Biochemist: The target is a helix-turn-helix protein from an unclassified Pseudoxanthomonas.

Target sequence: MADEREKFAQRLVHAMQQAGYEPRPIVLFHLFNAKYRGSSVTFQTVSRWLRGRALPEQDKLQVMADLLGVEPHALRFGVSARSRVAETRPPWPAGAGSRERQVVEAFLQLPPKKRELVGELVKALSDSA

Starting minibinder sequence: STEELKERAKELFRKLFAAMEKNGFSVVEIIAFGRLLKSTKSEETKVKLLKIMVRYVGLKFTDEQIRIMAKNVKEGFQDYLSRTERKLQ

Modelled complex:
């Protein structure tokens, strides 16, 4: 019903904010389509999710949960009374190996010019005291 | 004036983000850079990050222009998000 869609949208907005993202359709649209392996969703589809006008199919829910670092069931239905069962699903993203390991692997796969750029950005951040 | 500086910053960020697109940065990557600038507390660090990116994409901004950008990251990044969103509506 409409209430279920609105509650989902509220959890989605909250999850985006907790992950450090602006909870705007344009942000989710690009993040989702960069990760989703199926046919790209339209901007209107993403906007409907965030406005409480539609619910995503399960595969799309999984992608959003992965992006935002939350458990898919909690995103879809909420975390009822601090349910430990919902929070003990194989960890995501922590269960996919070290986040640091994933970053290093991605860095090493960058083209040389972009690798140099990322290195300079990291150095500027690390030198700030 | 403060509002004049915010508008100048928006114009500079438009140039930077457009140059990033021309250099093969996706919207996701531009969003990531904007988030990095917003989350960075030090104005001096923002200046360093901006100089690195401006040089990478082949732009020549003065130190004054870079500092205008560093002081108005929020306005420039929000402007980018709004403009990009309008293209899709």
């Amino acid at each position: 019903m409409a209430d279920e869609r609105e509650k989902f949208a509220q959890r989605l907005v909250h999850a985006m904010q907790q992950a450090g993202y602006e909870p705007r359709p344009i942000v989710l649209f690009h993040l989702f389509n960069a990760k989703y392996r199926g046919s790209s969703v339209t901007f209107q589809t993403v906007s409907r999710w965030l406005r409480g006008r539609a619910l995503p199919e399960q595969d799309k829910l999984q992608v959003m949960a992965d992006l935002l670092g939350v458990e898919p069931h909690a995103l879809r239905f909420g975390v009822s009374a601090r349910s430990r069962v919902a929070e003990t699903r194989p960890p995501w993203p922590a269960g996919a190996g070290s986040r640091e390991r994933q970053v290093v692997e991605a860095f090493l796969q960058l083209p040389p010019k972009k690798r140099e750029l990322v290195g300079e950005l990291v150095k500027a951040l690390s030198d700030s005291a | 004036s403060t509002e004049e500086l915010k508008e100048r910053a928006k114009e500079l960020f438009r140039k930077l983000f457009a140059a990033m697109e021309k250099n093969g940065f996706s919207v996701v990557e531009i969003i990531a850079f904007g988030r990095l600038l917003k989350s960075t507390k030090s104005e001096e660090t923002k200046v360093k990050l901006l100089k690195i990116m401006v040089r990478y994409v082949g732009l020549k901004f003065t130190d004054e222009q870079i500092r205008i950008m560093a002081k108005n990251v929020k306005e420039g990044f929000q402007d980018y998000l709004s403009r990009t969103e309008r293209k899709l509506q």

Structural biologist: All structures and binding effects here are computed, and would need confirming by experiment.

Biochemist: With the starting design as our baseline, would Glu85→Leu in the binder alter binding?

Structural biologist: Yes, it is predicted to bind more weakly. Glu85, on helix 4, forms a salt bridge with target Arg24 and rests against Ile26 and Phe43. Leucine cannot pair with that charge, a plausible cost, though the variant has no reliable pose to check. Glu85 stays.

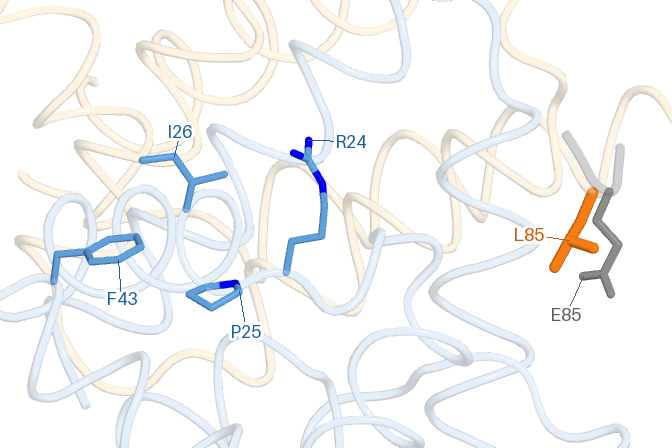
Glu85→Leu near target Arg24, Ile26 and Phe43, with the old side chain gray, the new one orange and target residues blue. Each close-up shows one of several predicted models, with close polar atoms joined by dashes; a bond that most other predictions lack is treated as absent in the text.

Biochemist: Would the Leu88→Tyr variant be preferred over the baseline?

Structural biologist: Yes, its predicted binding is far better, and it becomes the baseline. Both side chains reach from helix 4 to target Ile26, Phe29 and Phe43, but the larger ring probably suits this aromatic patch better. Elsewhere, binder Arg35 gains packing against target Gly20 and a hydrogen bond to Tyr21.

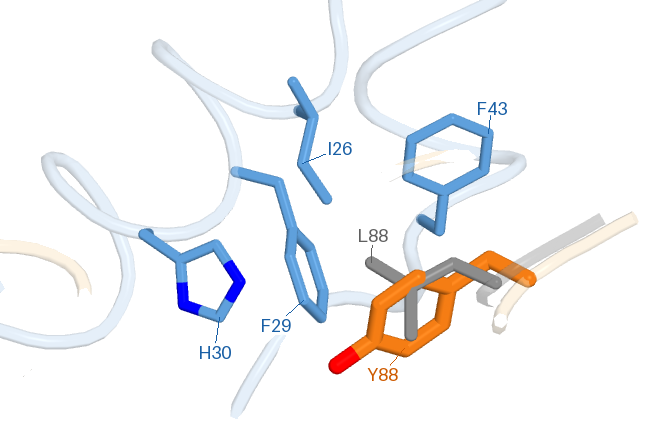
Leu88→Tyr beside target Ile26, Phe29, His30 and Phe43.

Biochemist: True or false: Arg55→His with Thr84→Met would outperform the baseline.

Structural biologist: False, it is predicted to underperform, so neither is kept. On helix 3, Arg55 pairs with target Glu120, whereas histidine finds no lasting partner. On helix 4, methionine touches target Ile26 just as threonine does. Either change could be responsible.

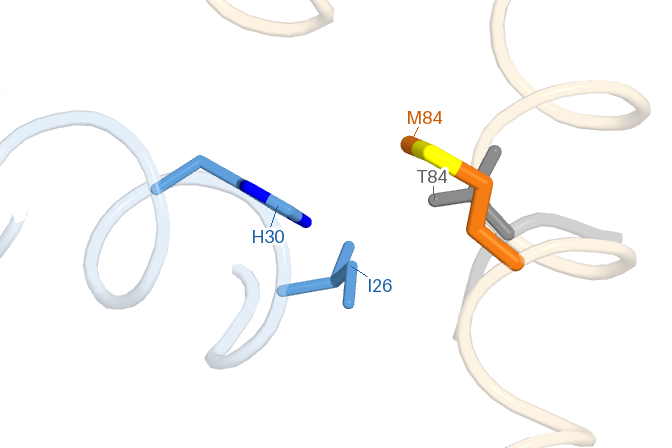
Thr84→Met beside target Ile26 and His30.

Biochemist: Will Arg55→Phe with Leu81→Glu let the binder engage more strongly?

Structural biologist: No, far less strongly in the predictions, and both are dropped. Phenylalanine cannot form the salt bridge to target Glu120, while glutamate puts a charge where Leu81, on helix 4, nestles among target Glu22, Arg24, Ile26 and Val27. Both could hurt, but the modelled complex is too uncertain to show how.

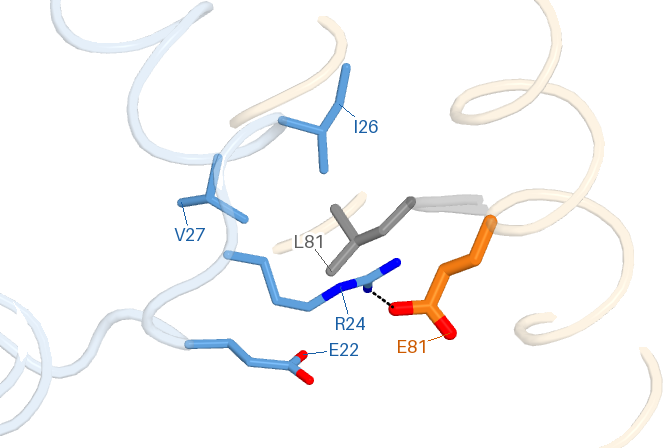
Leu81→Glu among target Glu22, Arg24, Ile26 and Val27.

Biochemist: Does Val27→Tyr with Ile52→Trp weaken or strengthen binding?

Structural biologist: It greatly weakens predicted binding, so the baseline stands. Binder Val27, on helix 2, meets target His30, and Ile52, on helix 3, meets target Glu120 and Leu121. Large rings may crowd either site, although no dependable pose supports that inference.

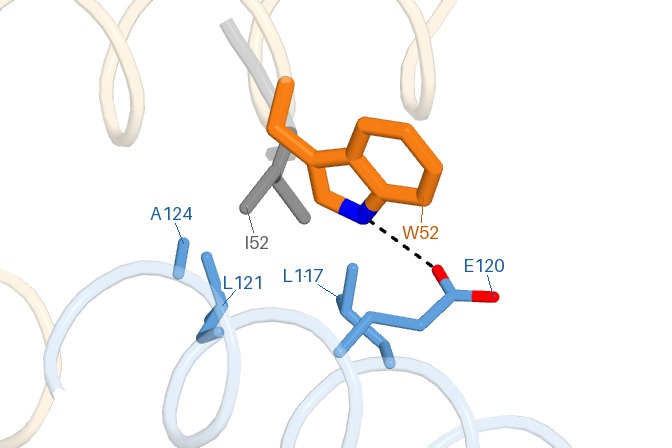
Ile52→Trp near target Leu117, Glu120, Leu121 and Ala124.

Biochemist: Would Tyr56→His make any difference to binding?

Structural biologist: No, essentially none is predicted. Tyr56, on helix 3, lies along target Lys113, Lys114 and Leu117. Histidine still reaches Lys113 and Leu117, suggesting that a smaller ring covers enough of this surface. The baseline keeps tyrosine.

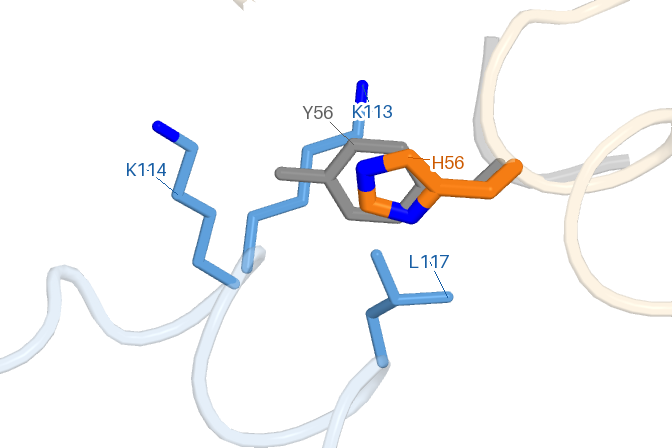
Tyr56→His against target Lys113, Lys114 and Leu117.

Biochemist: Would the Thr84→Glu variant be preferred for engaging the target?

Structural biologist: Yes, it is expected to bind better, and it is carried forward. Glutamate retains threonine's contact with target Ile26 and extends to His30, packing against it and forming a hydrogen bond. Binder Tyr88 now touches that histidine too. A longer side chain with an acceptor at its tip seems to suit this spot.

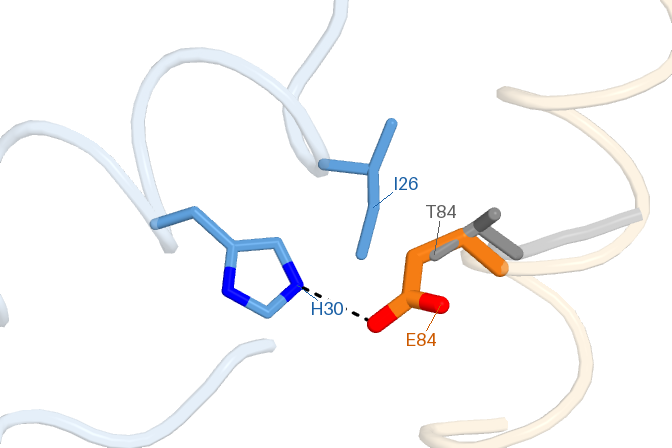
Thr84→Glu beside target Ile26 and His30.

Biochemist: True or false: Arg35→Ser with Phe77→Tyr would bind better than the baseline.

Structural biologist: True, as modelled, and both join the baseline. On helix 2, serine gives up arginine's hydrogen bonds to target Tyr21 and the backbone of Ala19 and Gly20, only grazing that loop. On helix 4, Tyr77 settles against target Glu22, which phenylalanine hardly reaches. Binder Ile31 also gains contact with target Tyr21 and His30, and binder Lys38 with Glu22. The fit may be closer overall, but neither change can take the credit alone.

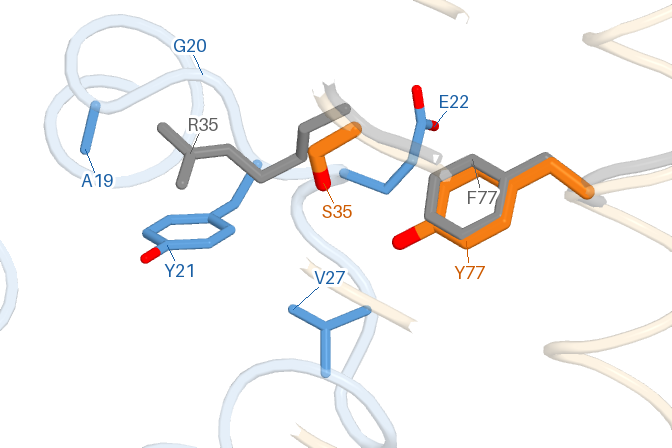
Arg35→Ser and Phe77→Tyr around target Ala19, Gly20, Tyr21 and Glu22.

Biochemist: Will Tyr88→Leu let this binder hold the target more strongly?

Structural biologist: No, less strongly by prediction, so Tyr88 remains. Leucine still meets target Ile26, Phe29 and Phe43, but misses His30. Binder Glu84 also loses its packing and hydrogen bond with His30, and binder Val28 parts from target Leu31. Tyrosine appears to support its neighbours' contacts as well as making its own.

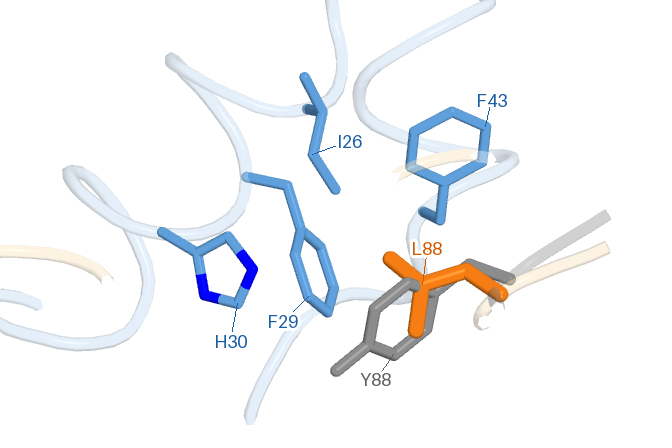
Tyr88→Leu beside target Ile26, Phe29, His30 and Phe43.

Biochemist: Does Ile52→Tyr strengthen or weaken the interaction?

Structural biologist: It weakens computed binding and is set aside. Both residues lie against target Glu120 and Leu121, so the contacts don't explain the loss. A compact aliphatic side chain may simply fit better than a ring.

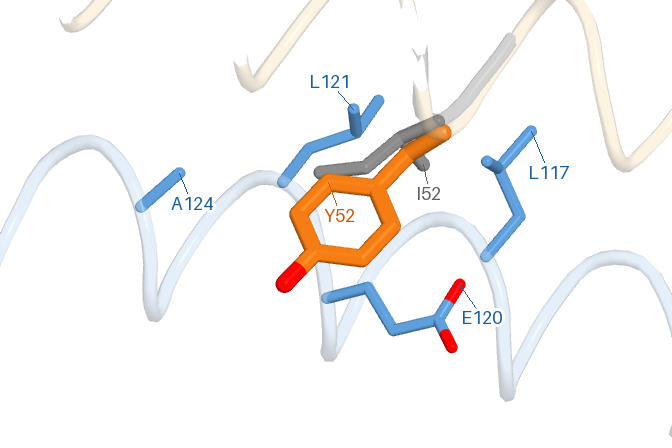
Ile52→Tyr near target Leu117, Glu120, Leu121 and Ala124.

Biochemist: Would Ile31→Thr with Leu81→His bind any differently from the baseline?

Structural biologist: Yes, far more weakly in the predictions, and neither is adopted. On helix 2, threonine keeps Ile31's contacts with target Tyr21 and Val27 but loses His30. His81 still touches target Arg24, Ile26 and Val27, and hydrogen-bonds to Glu22. That glutamate, however, loses its packing with binder Lys38 and Tyr77 and its hydrogen bond from Gln78. Both changes bring polar groups to a largely hydrophobic surface, which may be the cost.

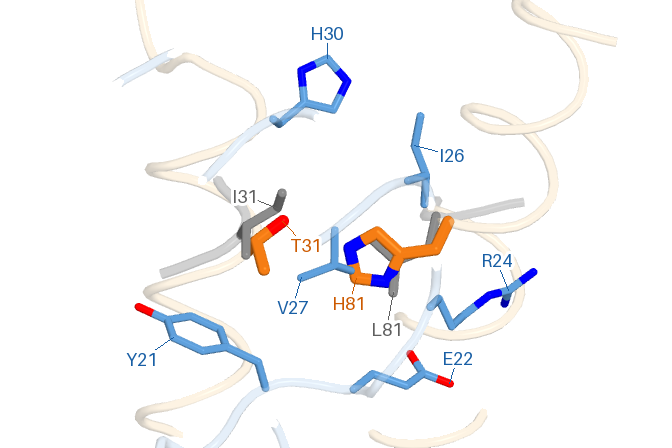
Ile31→Thr and Leu81→His near target Tyr21, Glu22, Arg24, Ile26, Val27 and His30.

Biochemist: Would Tyr56→Phe with Gln78→Asn be preferred over the baseline?

Structural biologist: No, neither design is predicted to bind better, so the baseline holds. Phenylalanine retains target Lys113 and Leu117 but not Lys114. On helix 4, the shorter Asn78 loses glutamine's side-chain hydrogen bonds to target Glu22 and Arg24, leaving a backbone bond to Arg24. Binder Arg55 also loses its salt bridge with target Glu120. These polar links look dispensable here.

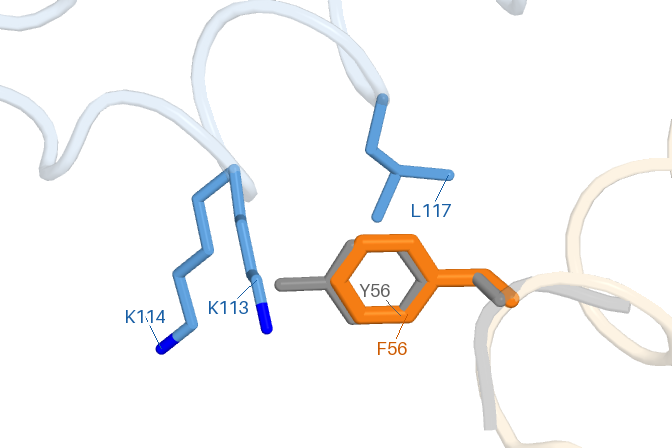
Tyr56→Phe against target Lys113, Lys114 and Leu117.

Biochemist: True or false: the Glu84→Val variant would outperform the baseline.

Structural biologist: False, its expected binding is weaker, and Glu84 stays. Valine touches target Ile26 but loses the packing and hydrogen bond with His30. Binder Val28, Ile31 and Tyr88 also lose touch with target Leu31, Tyr21 and His30, respectively. Glutamate's hydrogen bond may help seat this whole region.

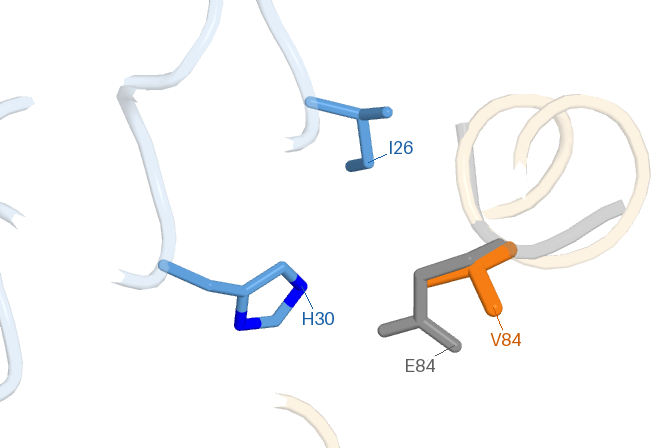
Glu84→Val beside target Ile26 and His30.

Biochemist: Will Gln78→Asn with Arg83→Gln give stronger engagement?

Structural biologist: No, predicted binding is about as strong, and the baseline is unchanged. Asn78 again keeps only the backbone hydrogen bond to target Arg24. Binder position 83, also on helix 4, makes no persistent target contact with either side chain, which probably explains its tolerance.

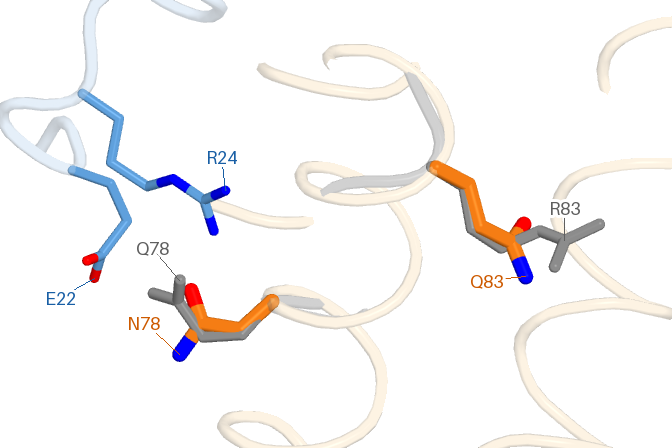
Gln78→Asn and Arg83→Gln with target Glu22 and Arg24.

Biochemist: Does Glu29→Asp with Glu84→Val weaken or strengthen binding?

Structural biologist: It weakens modelled binding, so both glutamates stay. On helix 2, the shorter aspartate loses Glu29's salt bridge to target Lys114. Val84 touches target Ile26 and His30 here, but lacks the hydrogen bond. Binder Ile31 and Tyr88 lose contact with His30, and binder Val28 with target Leu31. Since Glu84→Val is unfavorable alone, the cost of Glu29→Asp is unclear.

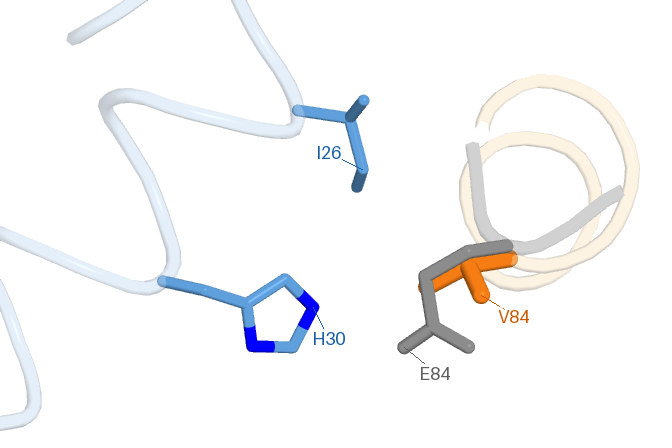
Glu84→Val near target Ile26 and His30.

Biochemist: Would Leu81→Glu on its own leave binding any different?

Structural biologist: Yes, it is predicted to be far weaker, and Leu81 is retained. Glutamate gains a salt bridge to target Arg24 but gives up leucine's packing with Glu22, Arg24, Ile26 and Val27. Helix 2 contacts shift too, with binder Val28 and Ser35 gaining some while Ile31 and Lys38 lose some. A new charge pair apparently cannot replace the hydrophobic fit.

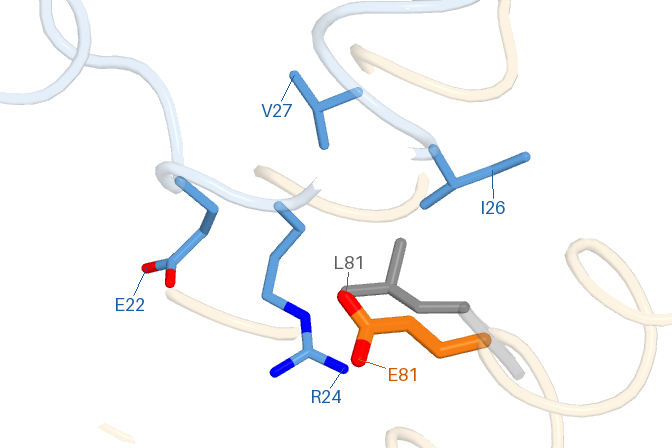
Leu81→Glu among target Glu22, Arg24, Ile26 and Val27.

Biochemist: Would the Lys48→Arg variant be preferred over the baseline?

Structural biologist: No, their predicted binding is about equal, so lysine stays. Lys48, on helix 3, only brushes target Ala124, while arginine rests against it and forms a salt bridge with Asp127. The added contacts bring no evident benefit, perhaps because water competes for charges at the interface's edge.

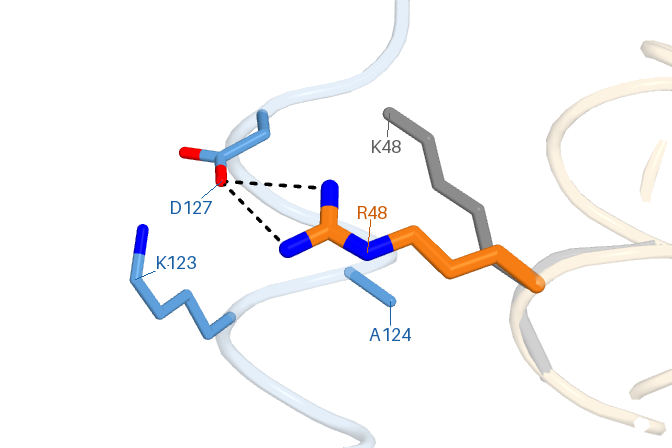
Lys48→Arg near target Lys123, Ala124 and Asp127.

Biochemist: Which design comes out best overall?

Structural biologist: The one carrying Arg35→Ser, Phe77→Tyr, Thr84→Glu and Leu88→Tyr. It is predicted to bind far better than the start, with a confidently modelled interface.

Its sequence is: STEELKERAKELFRKLFAAMEKNGFSVVEIIAFGSLLKSTKSEETKVKLLKIMVRYVGLKFTDEQIRIMAKNVKEGYQDYLSREERKYQ

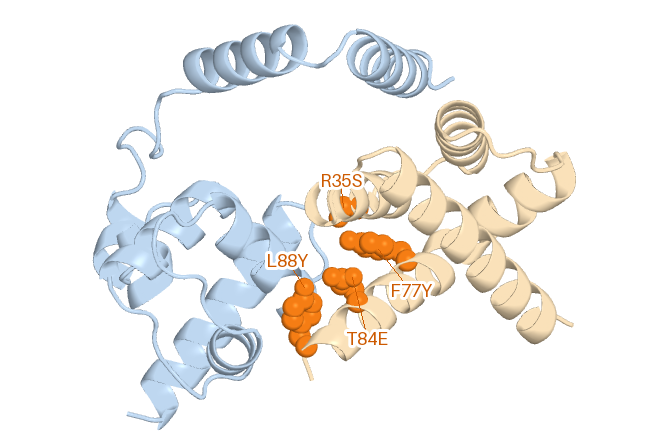
The whole final complex, with the target pale blue, the binder pale orange and side chains that differ from the start as orange spheres.

Biochemist: So what does this target want from a binder?

Structural biologist: The predictions favor a helix 4 that covers the surface around target Ile26. That means hydrophobic leucine at binder position 81, glutamate at 84 to hydrogen-bond with target His30, glutamate at 85 to pair with target Arg24, and tyrosine at 88 against target Phe29, His30 and Phe43. They also favor isoleucine at 52, facing target Leu121, and Ser35 with Tyr77 as a pair. Binder Ile31 and Glu29 seem worth keeping, though neither is varied alone. Position 56 accepts several rings, and the changes at 48, 78 and 83 make little difference.

The predictions argue most strongly against trading Leu81's packing for a charge. They also disfavor bulky aromatics at 52, leucine at 88, and hydrophobic replacements for the glutamates at 84 and 85.